The target was a DUF192 domain-containing protein from Negativicutes. Its binding site was made up mainly of strands and the loops joining them, with a few helical residues, and it mixed aromatic and aliphatic side chains with charged and polar ones. The binder was an antibody Fv. All structures and effects on binding described here were predicted by computation, and none was measured in the laboratory.

Target sequence: MRKIYLSLQDSAADNLLEISVADTFLSRLKGLLGTAELAENQGLLLCNCNSVHMIGMRYALDIVYLDKNGVILKIIENLKPWQTSYCWSAKDTLEVKSGTIQRLHWKVGDQLRQNK

Starting Fv: VH: EVQLVESGGGLVQPGGSLRLSCAASGFTFSKYLMNWVRQAPGKGLEWVGEIETVRNKYTTHYAESVKGRFTISRDDSKNSLYLQMNSLKTEDTAVYYCARLSSITTTGNDDYVGEAPWGQGTTVTVSS VL: DIVMTQTPLSLSVTPGQPASISCKSSQSHFHSRSAIVVNWVLQKPGQSPQRLIYENSNRASGVPDRFSGSGSGTDFTLKISRVEAEDVGVYYCMQMLNGITFGQGTKLEIK

Structure prediction before any mutation:
């Protein structure tokens, strides 16, 4: 999977998250199944995705729902294995290590940007 | 001990307005996404809409059949959920329930014990 | 919207016998990570609905172990291993992953 680097709009560059991009049917279906737990600065972006289930997962995730402009629409912290969540107005879904939202103080209305 | 109690139902003419209330007790109301569900006489359950927690900016979503006519709001300081219904139609005649349909809080922590996910309902009749 | 189709719509059961209710969704789990996840709700005569099963197979607090839920993809099932008189009512399946929709209901009666 290709990788991108995300941070809050107007934040310092040293708060970058390394995000793998799932933009094909198969990569979205697989997600993080069978993988080791994410590192503190890692995540997965599920393109064209407005819900997640944690069926078969072995660790919790922070879930961030984004609009087409990368604005946070909804947050679920610490979504546990076998749980589900949704935000059907969302364009994309971002999965990050549990605790990341609190550590970075993300809130609804914040905008994430891709860095180079 | 966990309770949801609806009120404000009544008889109203087509085109009229009505405001329903739901009083919550026995759980931390502000941490849960809340729903309205209705049941027309002799029919099944129909979802009306939802309202998010303060953490998720009280964002609302509605069934297509009520979008633009109904508004959900909440007052966490009063443990209360509201449904403002405008431009009422005869097909809006139903028992209206407030409900906690999701077991997930905004922190992902669930309370699987002692939950009371549905109120007793309040009847709305839209008739000439 | 996702349509949830229940079968049967009515079920008459002798006490002590098993019962099974099917719920089928109009959409496949191949839609992204939005695989259908089903809750089951019981409305007893003259009462408000109450949650029985959440997220396919988890029993809500106070629900007897004779109730079990299963399924995946588009096909979901509620089973009652031994029906009792207190189980009379209308059973609804419900999905929450892409909008919120209920099945038509299955009325369970004692023969």

Heavy-chain residues carry the prefix H:, light-chain residues carry L:, and target residues have no prefix. Numbering runs sequentially along each chain and follows no antibody scheme. In the starting model, CDR-H2 and CDR-H3 lay along the target segment from K74 to Q83, CDR-L1 reached toward the stretch from L46 to H53, and residues from both chains gathered around Y86 and W88. Each round made one substitution in the current lead, meaning the best design so far, and compared the variant with it.

In the first round, L:G99L gave a large predicted loss. This CDR-L3 glycine had only grazed W88, and the leucine variant could not be placed on the target with confidence. Because H:W47, H:E50, H:H61 and L:I100 already surrounded W88, there may have been little room for another side chain. The starting design remained the current lead.

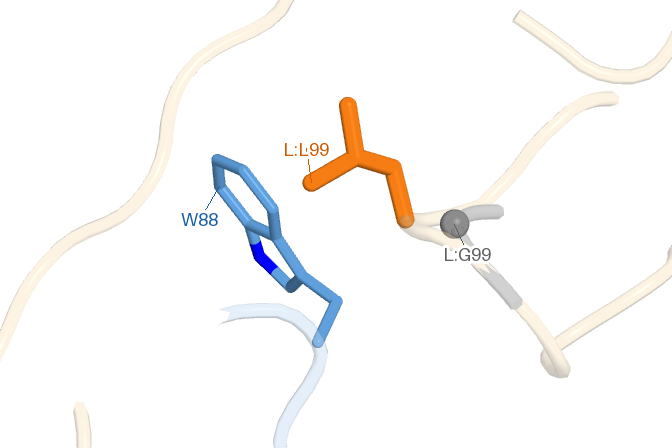
L:G99L beside target W88, with the old side chain in gray, the new one in orange and target residues in blue. Here and below, any dashes link polar atoms that lie close in one sampled model; the text follows the consensus of the predictions, so the two can differ.

The second round, L:R33K, led to a predicted loss. From CDR-L1, the arginine had rested against R28, L46, C49 and V52, hydrogen-bonded to the backbone of H53 and formed a salt bridge with E95. No reliable binding arrangement emerged for the lysine variant. Lysine keeps the charge but is shorter and lacks the flat guanidinium group with its several hydrogen-bond donors, which suggests that positive charge alone was insufficient here.

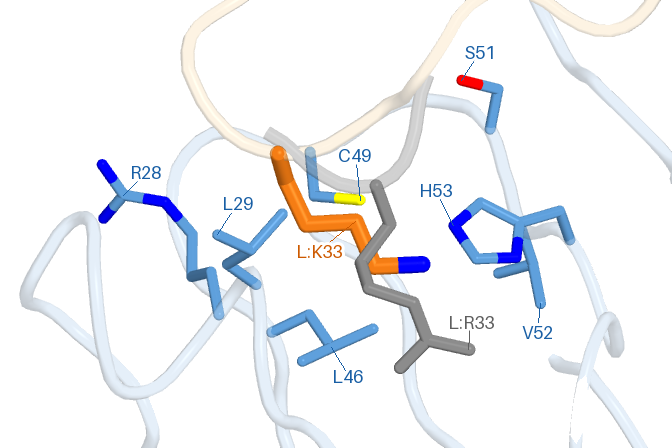
L:R33K among target residues R28, L46, C49, V52 and H53.

L:A35R, in the same loop, also produced a predicted loss. The alanine had made only marginal contact with H53, and the position of the variant on the target was uncertain. A long, charged side chain may have been hard to accommodate so close to the contacts of L:R33.

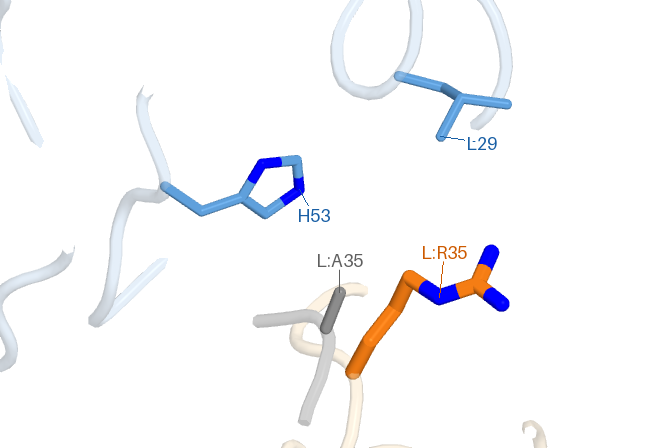
L:A35R with target residues L29 and H53.

The fourth round returned to CDR-L3 with L:G99F, and the result was a predicted loss, though a smaller one than with leucine. No dependable model showed what replaced the glycine's slight contact with W88. Size alone did not account for the order, since phenylalanine is larger than leucine. Both results were nevertheless consistent with a loop that relied on the compactness or backbone freedom of glycine.

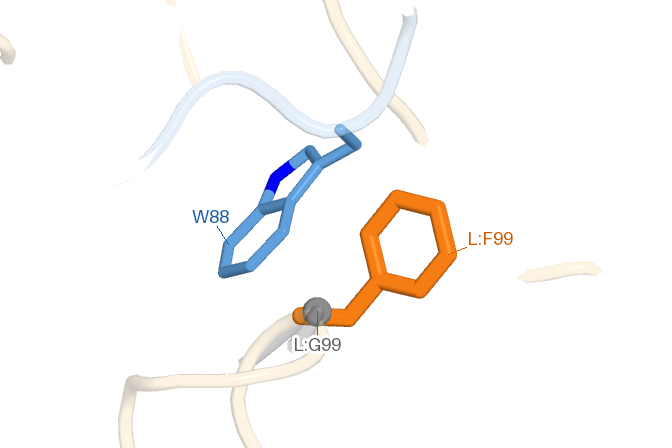
L:G99F next to target W88.

With H:N56G, in CDR-H2, the predicted loss was large. The asparagine had lain against K74 and V108 and formed a hydrogen bond to the backbone of I75. Glycine has no side chain to do either and tends to loosen a loop, which may explain why this variant had no well-defined place on the target.

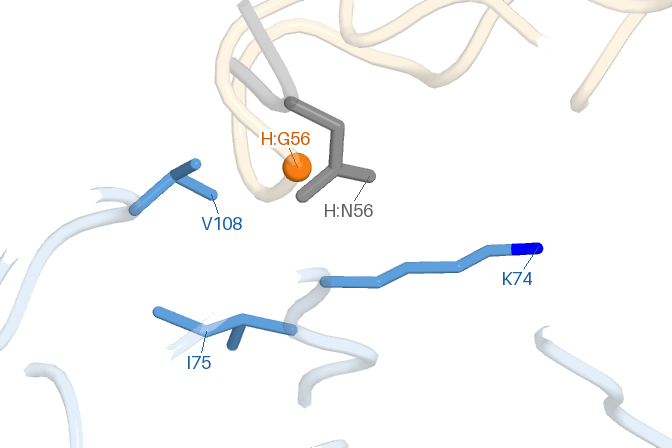
H:N56G with target residues K74, I75 and V108.

Round six introduced L:S32Y and brought a large predicted loss. The serine had sat at the edge of contact with R28 and L29, whereas the tyrosine variant yielded no trustworthy complex. One plausible reading was that a bulky ring prevented CDR-L1 from settling against the target.

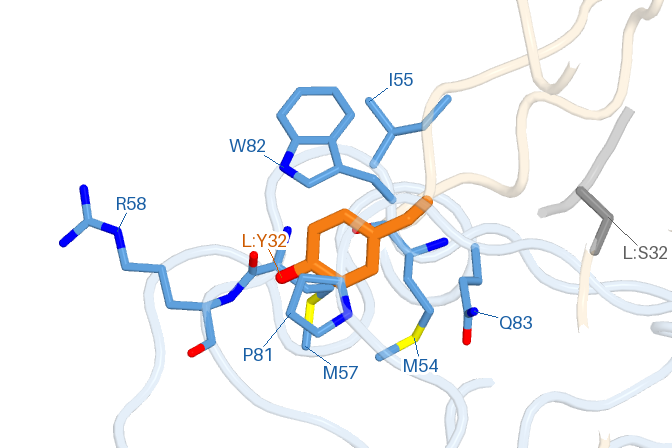
L:S32Y, with the variant laid onto the earlier design's pose, shown with target residues including M54, I55, M57, W82 and Q83.

H:E52Q followed, again with a large predicted loss. This CDR-H2 glutamate had pressed against K74 and formed a salt bridge with it, and the glutamine variant could not be positioned reliably. Glutamine has nearly the same shape but no charge, so the comparison pointed to the ion pair as the important feature. The current lead was still the starting design.

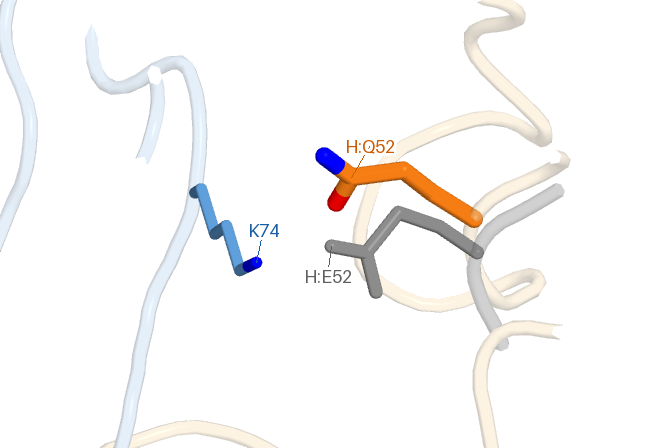
H:E52Q and target K74, with the variant laid onto the earlier design's pose.

In round eight, L:L97Q gave a predicted gain. The leucine, in CDR-L3, had contacted T84, while the glutamine lay against S51. Contacts also appeared elsewhere: L:H31 met R28, and the backbone of L:M96 formed a hydrogen bond to W88. A polar amide probably suited this serine- and threonine-bearing surface better than a hydrocarbon did, although the benefit may also have come from a resettling of the light chain. The variant became the current lead.

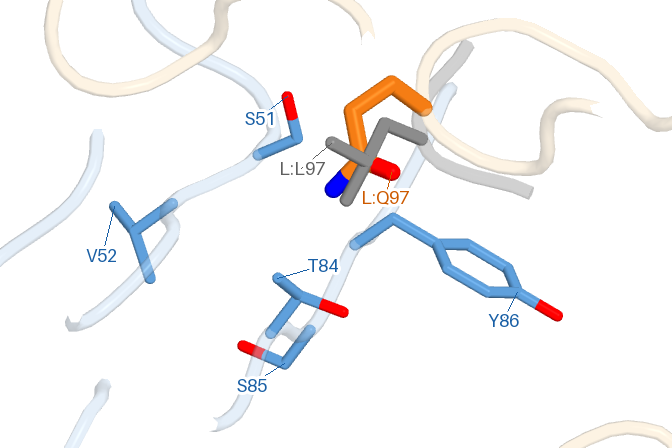
L:L97Q with target residues S51, V52, T84, S85 and Y86.

Made in that background, H:E50Y resulted in a large predicted loss. The CDR-H2 glutamate had hydrogen-bonded to Y86 and nestled against both Y86 and W88. With tyrosine, the model gave no convincing arrangement of the complex. Although a ring might seem a natural partner for two aromatic residues, it probably crowded them while removing the carboxylate that accepted the hydrogen bond.

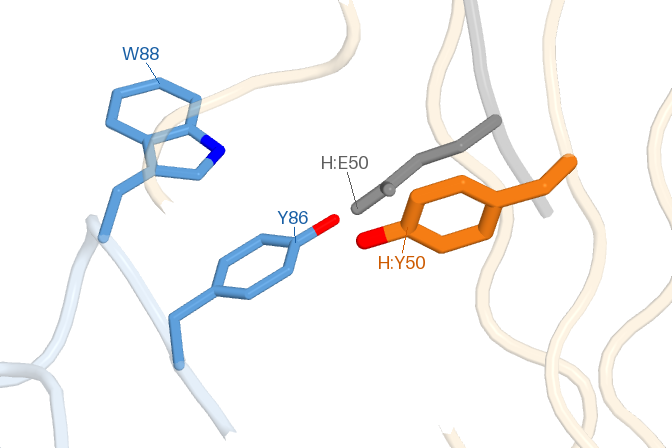
H:E50Y beside target residues Y86 and W88.

The tenth round, H:R55L, left predicted binding essentially unchanged. The arginine's salt bridge from CDR-H2 to E77 gave way to leucine packing against I75 and E77, and H:I104 picked up a contact with S85. The new packing appeared to offset the missing ion pair, making this salt bridge more replaceable than the one to K74. The current lead kept its arginine.

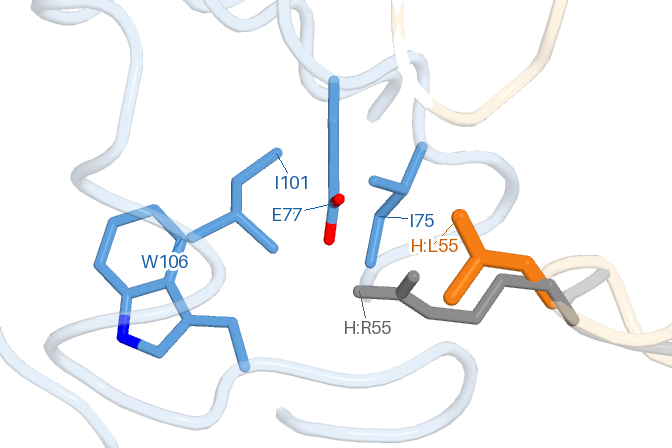
H:R55L with target residues I75, E77, I101 and W106.

Round eleven moved to CDR-H3, where H:I104Y yielded a predicted gain. In the current lead, the isoleucine had touched I76, L79 and Q83. Tyrosine retained I76 and L79, exchanged Q83 for T84 and S85, and added a hydrogen bond to K74. Its ring apparently covered more of the strand surface while its hydroxyl reached a polar partner, a combination unavailable to isoleucine. The substitution was carried forward alongside L:L97Q.

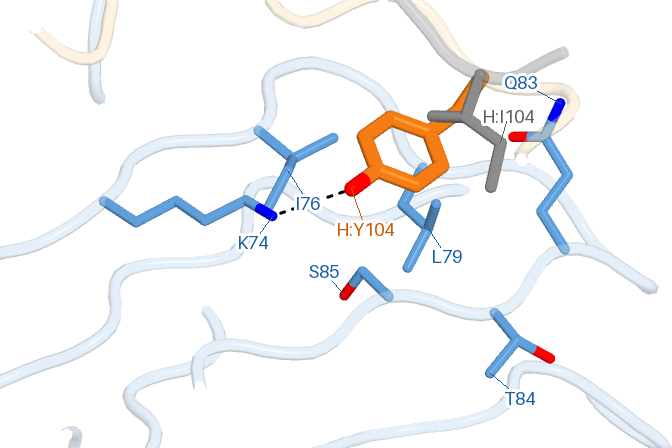
H:I104Y among target residues K74, I76, L79, Q83, T84 and S85.

L:S32P, tested next, was roughly neutral in the prediction. By this stage the serine leaned on L29, hydrogen-bonded to the backbone of that residue and used its own backbone to bond to H53. Proline preserved the bond to H53 and packed against R28 and L29, but the hydrogen bond to L29 disappeared, as did a contact between L:F30 and F25. Together with the tyrosine result, obtained in an earlier background, this suggested that the position tolerated compact residues. Serine was retained.

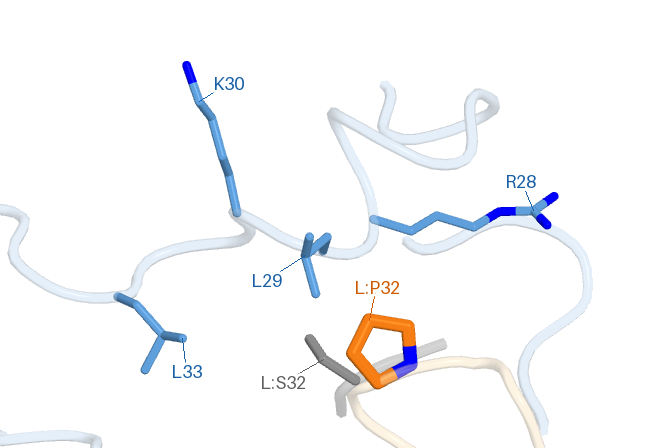
L:S32P with target residues R28, L29, K30 and L33.

In round thirteen, H:S103D produced a predicted gain. Serine and aspartate alike only brushed Q83, so the contacts did not explain the difference. An effect on the shape of CDR-H3 or on longer-range electrostatics was possible but remained conjecture. The substitution joined the current lead.

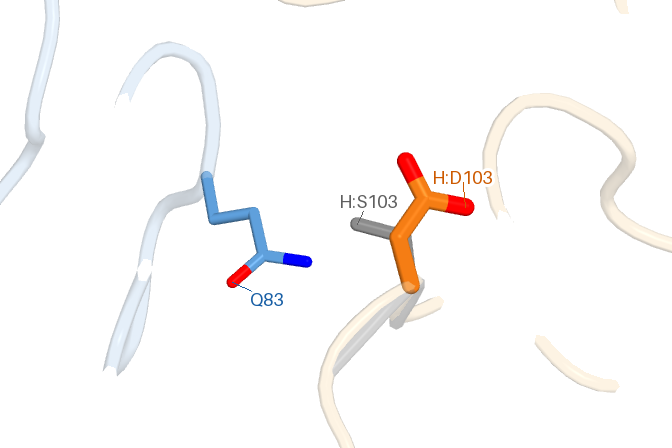
H:S103D near target Q83.

Two positions along the loop, H:T105W caused a large predicted loss. The threonine had scarcely reached I76 and E77, and the tryptophan did pack against I76. However, the backbone hydrogen bond between H:G108 and E77 was lost, along with the contacts of L:R33 with V52 and M57. The bulky ring seemed to gain one local contact by disturbing the fit of both chains, and it was not kept.

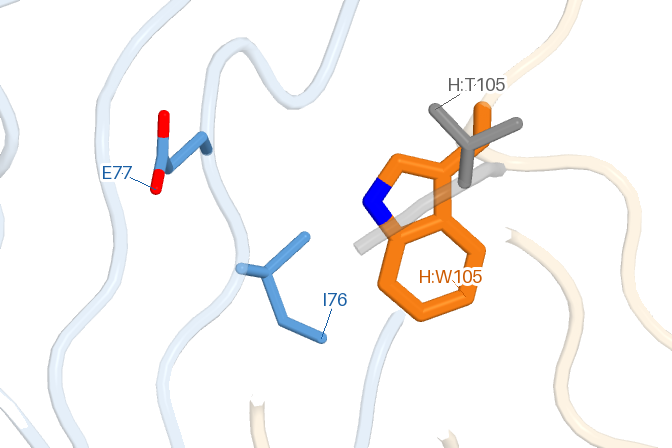
H:T105W with target residues I76 and E77.

At the same position, H:T105R gave a predicted loss, less severe than that of tryptophan. Arginine, like threonine, remained at the margin of I76 and E77, yet the backbone bond from H:G108 to E77 again vanished. Since both larger residues broke the same bond, the small, branched threonine probably helped to hold CDR-H3 in shape. The current lead was unchanged.

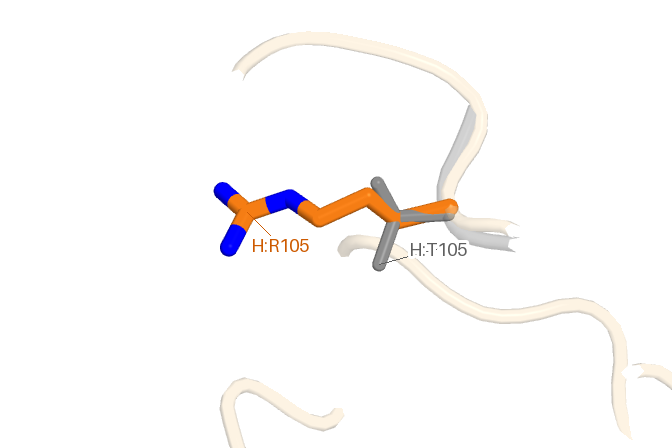
H:T105R, with no target residue close enough to be drawn.

The best design overall therefore combined L:L97Q, H:I104Y and H:S103D. It showed a large predicted gain over the starting Fv, and its interface was modelled with moderate confidence.

Final Fv: VH: EVQLVESGGGLVQPGGSLRLSCAASGFTFSKYLMNWVRQAPGKGLEWVGEIETVRNKYTTHYAESVKGRFTISRDDSKNSLYLQMNSLKTEDTAVYYCARLSDYTTTGNDDYVGEAPWGQGTTVTVSS VL: DIVMTQTPLSLSVTPGQPASISCKSSQSHFHSRSAIVVNWVLQKPGQSPQRLIYENSNRASGVPDRFSGSGSGTDFTLKISRVEAEDVGVYYCMQMQNGITFGQGTKLEIK

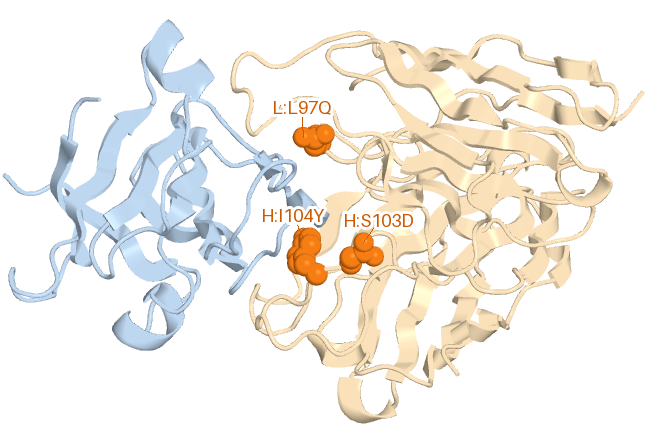
The whole final complex, with the target in pale blue, the binder in pale orange and the side chains that differ from the start as orange spheres.

Taken together, the predictions favored a binder that engaged three parts of this target. Along the segment from K74 to S85, they favored a carboxylate at H:52 to pair with K74, an asparagine at H:56 to bond to the I75 backbone, and a tyrosine at H:104 to cover I76 and L79 while reaching K74. Aspartate was preferred to serine at H:103, and threonine at H:105 was compatible with the backbone bonds from H:T106 and H:G108 to E77. Around Y86 and W88, they favored glutamate at H:50 and glycine at L:99, with a polar glutamine at L:97 facing S51 and T84. Near H53 and E95, they favored arginine at L:33, with compact residues at L:32 and L:35.

There was some latitude at H:55, which accepted leucine, and at L:32, which accepted proline. The changes to avoid, according to the predictions, were neutralizing H:E52, removing the side chain of H:N56, exchanging L:R33 for lysine, and placing large side chains at H:50, H:105, L:32, L:35 or L:99, even where the original residue made little contact with the target.